The target is a recombinase family protein from Enterobacterales.

Target sequence: MRIFGYGRVSTLEQDTENQRLALVNMGQSIEDKRWFSETVSGGSPALQRKEFSRLIERMEDGDRLVVLKLDRLGRDVLDVLKTIQALSDKGIQVVCMDLGGVDLTSSAGKLQLTVLAAVAEFERQRLRERTMEGLAKAASEGRKGGRPMVANRNTIQRLKAEDLSQSKVANKLGISLSTVKRHWN

Starting binder: SAEEILEILLRLGPRDPAEQRELFRKLPELLERIGEEGVEELIEIIRSNPEAKKKMARFVRRQFGLPDPQ

Every structure and binding outcome here is a computed prediction, and none has been measured in an assay.

## Variant 1: I46S

I46, on the binder's third helix, rests against target F122. Replacing it with serine is predicted to weaken binding greatly, so the starting binder remains the working design.

The variant cannot be placed on the target with confidence. Serine is probably too small and polar to replace a hydrophobic side chain beside that aromatic ring.

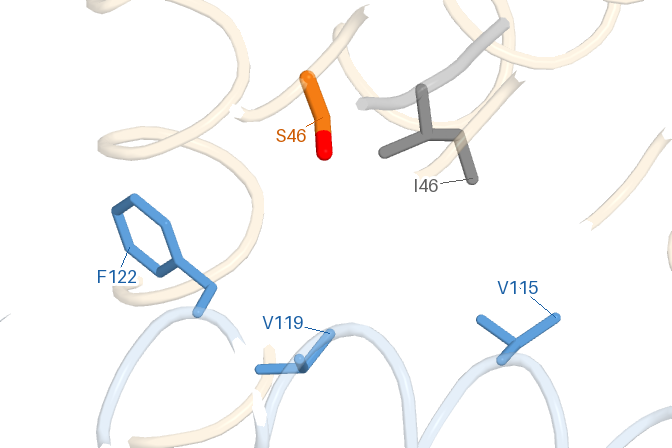
I46S beside target V115, V119 and F122, with the old side chain in gray, the new one in orange and target residues in blue. Each close-up shows one of several predicted models, with close polar atoms joined by dashes; the text counts only contacts that most of the models share.

## Variant 2: V60D+F64D

Both mutations fall on binder helix 4. V60 contacts target V119, while F64 nestles among target L70, D71, G74, R75, D76, V77 and V80. In this variant, the predicted association is far weaker than in the working design, and we discard it.

No reliable binding mode emerges. Burying carboxylates is costly, and target D71 and D76 may repel an aspartate at binder position 64, but either mutation could be responsible.

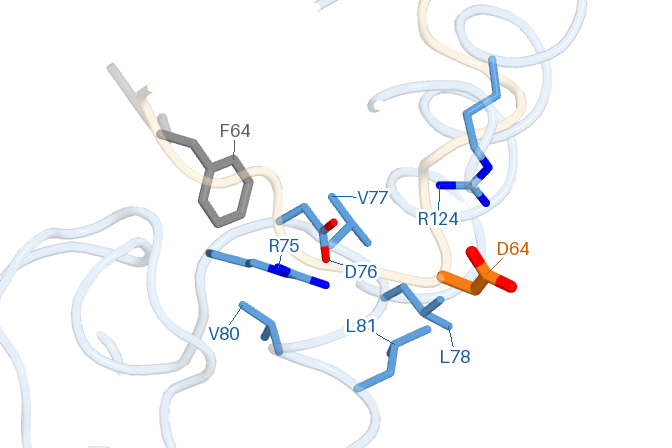
F64D overlaid on the earlier design's pose, near target R75, D76, V77 and V80.

## Variant 3: E29A+L30R

E29 and L30 sit on binder helix 2, and neither makes lasting contact with the target. The modelled complex bearing E29A+L30R is likely tighter than the starting one, and this becomes the working design.

Neither new side chain engages the target consistently, so the contacts do not explain the gain. An indirect effect through helix stability or overall charge is possible.

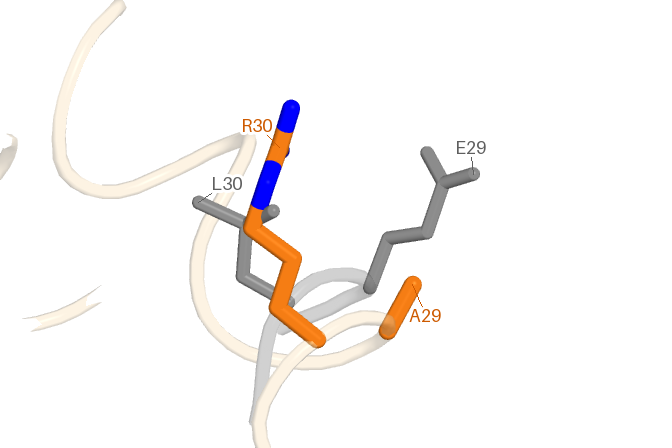
E29A+L30R, with no target residue near enough to be drawn.

## Variant 4: I43Y+R47L

On binder helix 3, I43 lies against target A118 and F122, and R47 also leans on that phenylalanine. Swapped into the working design, I43Y+R47L severely impairs predicted binding and is not kept.

The binder's placement becomes uncertain. Tyrosine may be too bulky for the space by target A118, though its effect cannot be separated from losing the arginine.

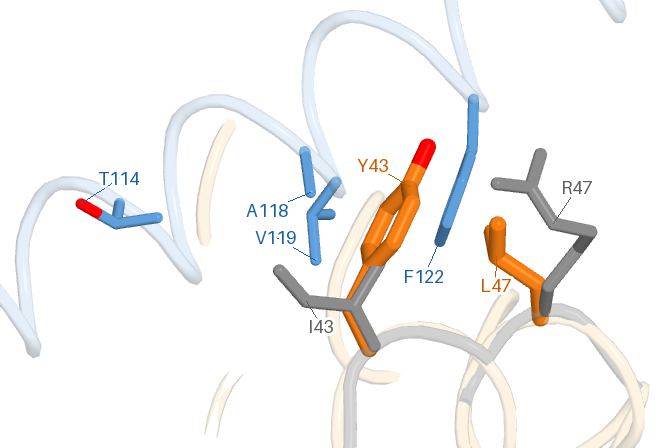
I43Y+R47L superimposed on the earlier design's pose, with target T114, A118, V119 and F122.

## Variant 5: R21N+R47E

R21, on binder helix 2, lies along target M26, M97 and D98 and forms a salt bridge with the aspartate. Binder R47 contacts target F122. When R21N+R47E is applied, binding is expected to weaken sharply, so both arginines stay.

There is no dependable complex to inspect. Asparagine lacks the reach and charge for the salt bridge, and glutamate offers less hydrocarbon to the target's ring, so both mutations are plausible causes.

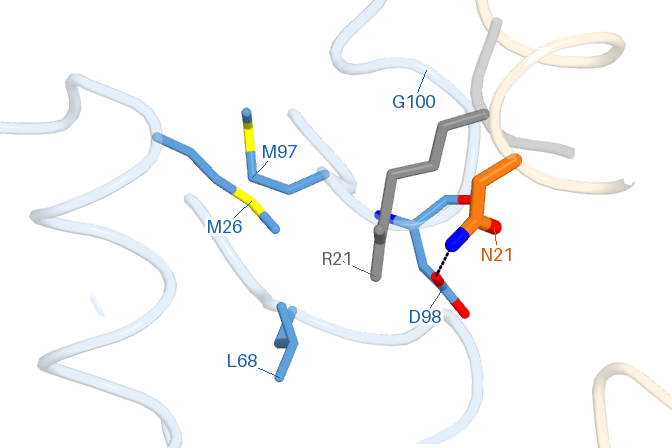
R21N among target M26, M97, D98 and G100.

## Variant 6: V39T+K53F

V39 on binder helix 3 touches target L111, and K53 on helix 4 touches target F122. In the V39T+K53F variant, the computed interaction is strengthened, and both mutations join the working design.

T39 keeps the contact with target L111, while F53 spreads across target V119, F122, E123 and R126. Elsewhere, binder I43, V60 and R61 pick up target T114, L116 and E123, respectively, and binder I46 loses target F122. The broad footprint of the new ring is the likeliest explanation, although neither mutation is tested alone.

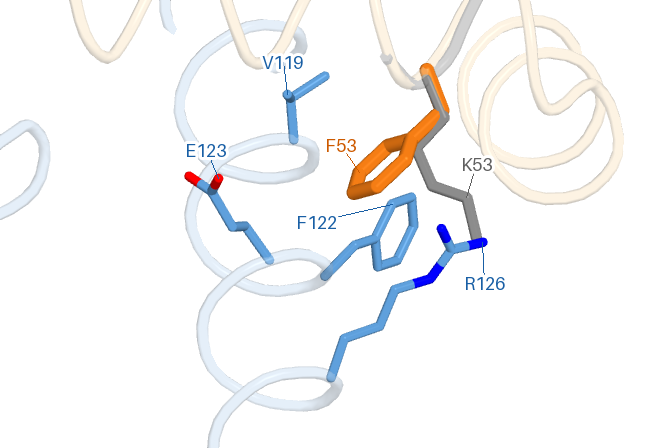
K53F against target V119, F122, E123 and R126.

## Variant 7: A57V

A57, on binder helix 4, only grazes target V119 and E123. A57V greatly weakens predicted binding, and the working design stays as it is.

The variant finds no convincing position on the target. Valine is bulkier than alanine and less comfortable in a helix, which may matter in this particular sequence background, but there are no trustworthy contacts to confirm that.

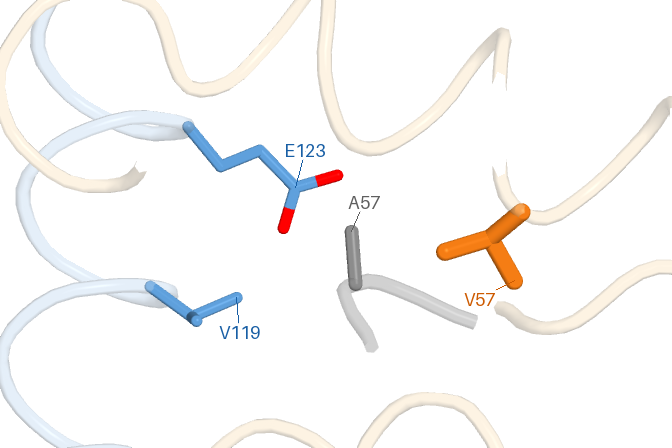
A57V overlaid on the earlier design's pose, next to target V119 and E123.

## Variant 8: P28A+S48N+A57V

P28 on binder helix 2 contacts target V102, and S48 on helix 3 has no regular partner on the target. Binder A57 again starts out brushing target V119 and E123. The predicted complex with all three mutations is likely tighter than with the working design, so we carry them forward.

A28 touches target V102 and Q112, V57 meets target E123, and N48 remains unengaged. The backbones of binder F24 and R47 gain hydrogen bonds to target Q112 and R126, respectively, and binder L31 reaches target V115. Binder R21 loses its salt bridge, and binder R61 its packing against target E123.

The valine that was so costly alone is therefore acceptable in this company. Perhaps removing the proline lets helix 2 settle differently and the interface adjust, but a contribution from S48N cannot be excluded.

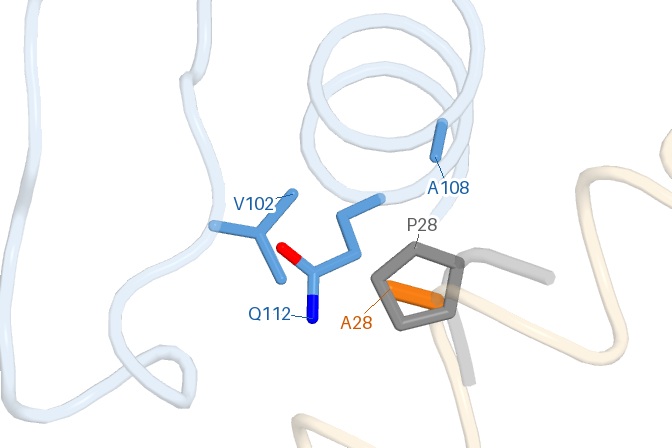
P28A beside target V102, A108 and Q112.

## Variant 9: A28V+F53W

Binder A28 sits against target V102 and Q112, and binder F53 covers target V119, F122, E123 and R126. Introduced into the working design, A28V+F53W badly impairs modelled binding and is dropped.

The binder shifts, and neither new residue holds a consistent contact. The hydrogen bonds from binder F24 to target Q112 and from binder E32 to target S107 disappear, and binder I43 leaves target F122. One or both larger side chains probably cannot fit the previous arrangement.

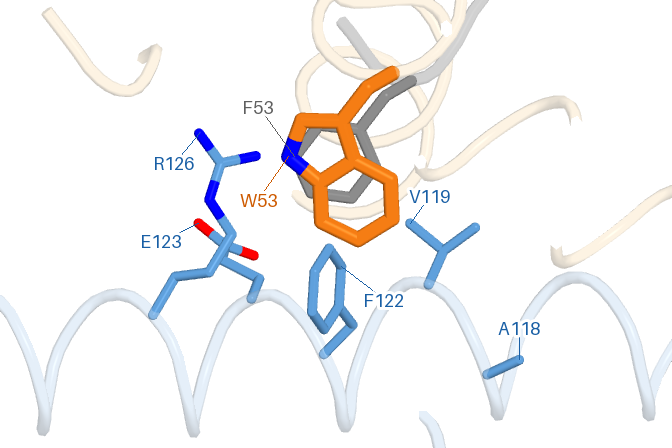
F53W with target V119, F122, E123 and R126.

## Variant 10: T39Y+R47L

On binder helix 3, T39 contacts target L111. R47 rests on target F122 and hydrogen-bonds through its backbone to target R126, although their positive charges lie close together. With T39Y+R47L applied, binding is expected to weaken substantially, and we keep neither mutation.

Y39 meets target T114 and V115 instead, while L47 retains only target F122. Binder L42 and I46 gain target V115 and V119, respectively, but binder L31 loses target V115, and binder E32 loses target S107 and A108. The tyrosine may be wedging helix 2 away. Whatever relief comes from removing the like charge is not enough to rescue the pair.

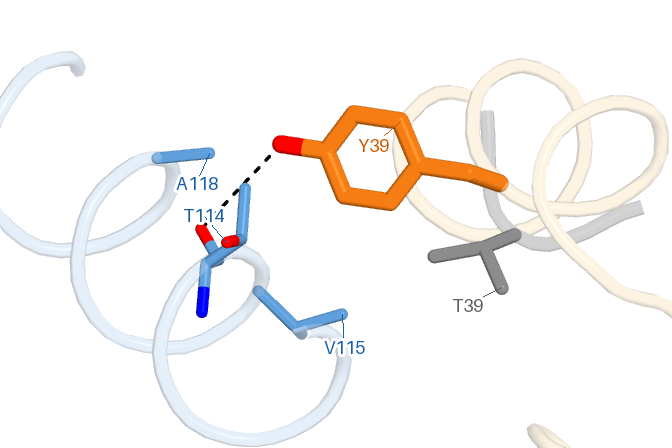
T39Y near target T114, V115 and A118, with the old binder superimposed on the new pose.

## Variant 11: I43T+I46W

Binder I43 now fits against target T114, V115, A118 and F122, while I46, a turn along helix 3, only skims target V115 and V119. In this variant, the predicted interaction is much weakened, so both isoleucines stay.

No well-defined complex results. Threonine gives up hydrophobic surface at a well-packed position, and tryptophan may crowd its neighbours. Either could unseat the helix.

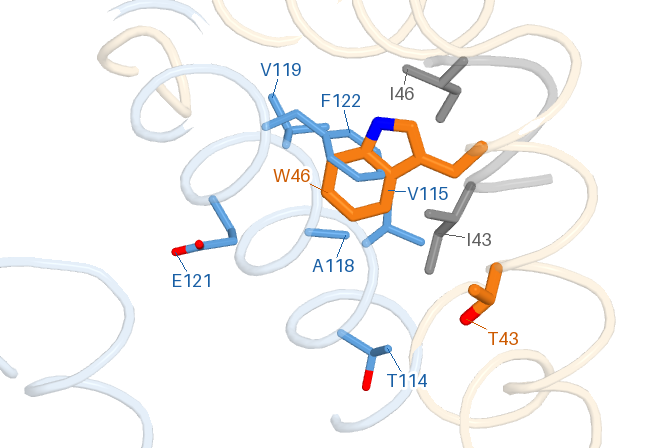
I43T+I46W overlaid on the earlier design's pose, with target T114, V115, A118, V119 and F122.

## Variant 12: G13D

G13 lies in a binder loop and has no sustained contact with the target. G13D strengthens predicted binding and enters the working design.

The aspartate finds no stable partner on the target either, so the interface offers no direct explanation. Replacing a flexible glycine might steady the loop, but that is conjecture.

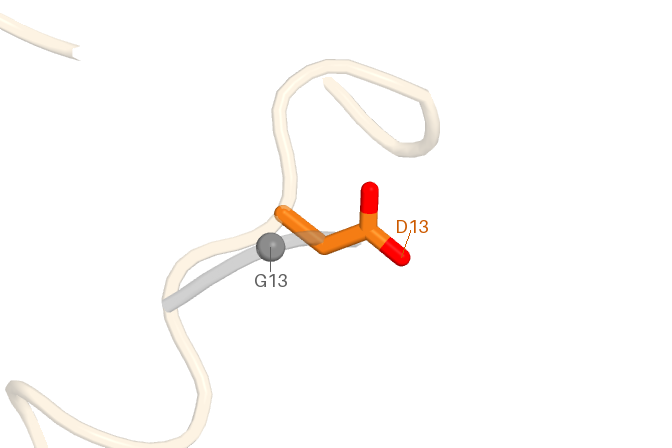
G13D, with no target residue close enough to show.

## Variant 13: R25T

R25, on binder helix 2, makes glancing contact with target L99, G100 and V102. In the R25T variant, computed binding is about as strong as in the working design, which keeps its arginine.

T25 forms a hydrogen bond to the backbone of target G100. Such a bond may merely replace one with water, which would explain why it brings no clear benefit.

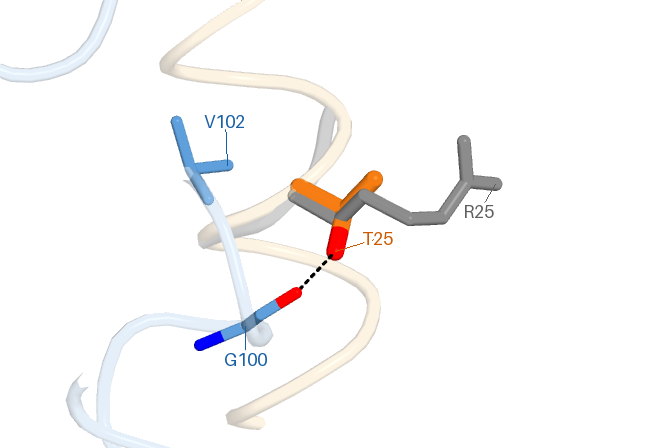
R25T next to target G100 and V102.

## Variant 14: F24S+I46L

F24 on binder helix 2 lies against target L99, with its backbone hydrogen-bonded to target Q112. Binder I46 lightly touches target V115 and V119. The modelled complex bearing F24S+I46L is likely far looser than with the working design, and we set it aside.

Both new residues keep the same partners, and the only contact lost is between binder Q63 and target K69, which hardly explains so large an effect. Serine presumably buries much less of target L99 than phenylalanine does, though leucine could also disturb the binder's own packing.

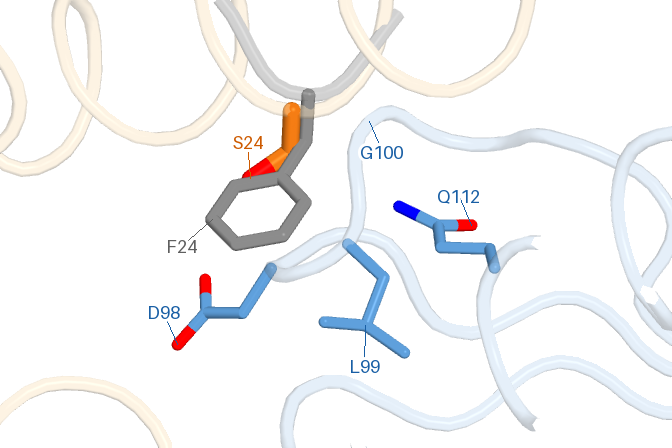
F24S beside target D98, L99, G100 and Q112.

## Variant 15: F59Q

F59, on binder helix 4, spans target L99 and L116. Placed in the working design, F59Q severely impairs predicted binding, so the phenylalanine stays.

The binder no longer has a reliable placement. With a single mutation the inference is more direct: these two target leucines appear to need a large hydrophobic partner, and a polar amide is a poor substitute.

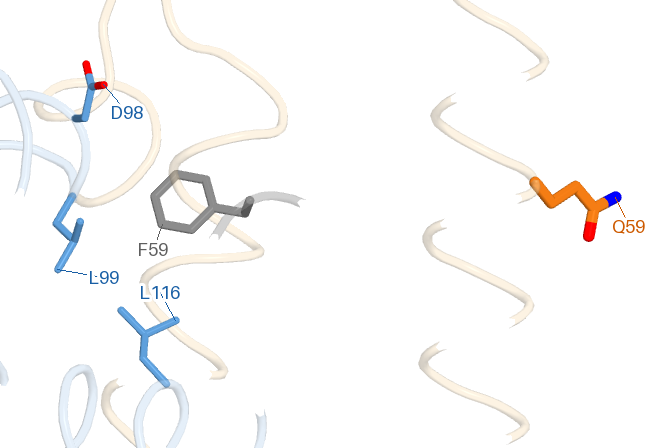
F59Q superimposed on the earlier design's pose, with target D98, L99 and L116.

## Variant 16: A28N+F59L+R61H

Binder A28 contacts target V102 and Q112. On binder helix 4, F59 bridges target L99 and L116, and R61 now forms a salt bridge with target E123. When all three are mutated, binding is expected to weaken greatly, and the working design is unchanged.

N28 keeps target V102 and hydrogen-bonds to the backbone of target A108. H61 touches target E123 and hydrogen-bonds to it, but L59 makes no persistent contact. Binder F24 trades its hydrogen bond to target Q112 for simple packing, and binder Q63 loses its hydrogen bond to target D98 while gaining target L99. Loss of the ring at position 59 would fit the F59Q result, though the other mutations may share the blame.

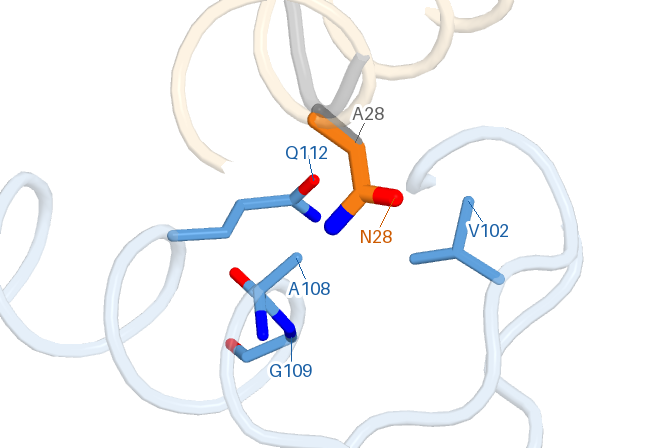
A28N among target V102, A108, G109 and Q112.

## The final design

The best design overall is variant 12, which carries G13D+P28A+E29A+L30R+V39T+S48N+K53F+A57V. It is predicted to bind far better than the starting binder, and its interface is modelled with confidence.

Final sequence: SAEEILEILLRLDPRDPAEQRELFRKLAARLERIGEEGTEELIEIIRNNPEAFKKMVRFVRRQFGLPDPQ

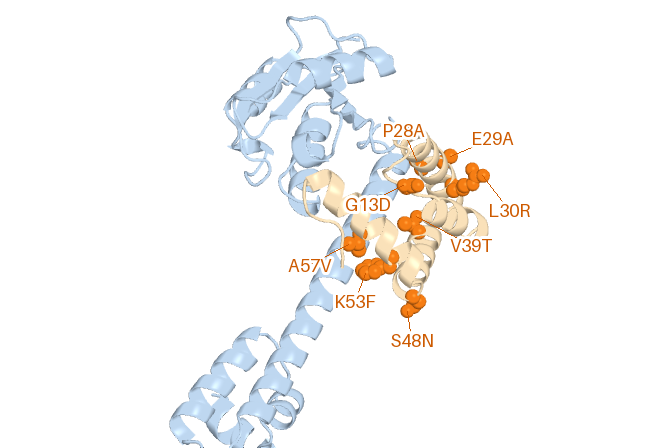
The whole final complex, with the target in pale blue, the binder in pale orange and the side chains that differ from the start as orange spheres.

## What this target wants

The predictions favor closely fitted, mostly hydrophobic cover along the target helix running from L111 to R126. Binder L31, T39, I43, F53, M56 and V60 supply it, with phenylalanine at 53 reaching across target V119 to R126. Binder F24 and F59 cover target L99, and binder F64 fills the patch around target L70, V77 and V80. Single mutations argue most clearly for an aromatic ring at 59 and a hydrophobic residue at 46, while support for the others comes from contacts or combined mutations.

Around that core, the favored binder has a small residue at 28 and arginines at 21 and 47. Its E32, R61 and Q63 make polar links to target S107, E123 and D98, respectively. Positions without direct contact, such as binder 13, can matter too.

The predictions disfavor variants that put polar or charged residues at binder 24, 43, 46, 59, 60 or 64, and those that bring in tyrosine at 39 or 43 or tryptophan at 46 or 53, although most of these were tried alongside another mutation. Valine at 57 is best avoided on its own, as it is favored only together with P28A+S48N.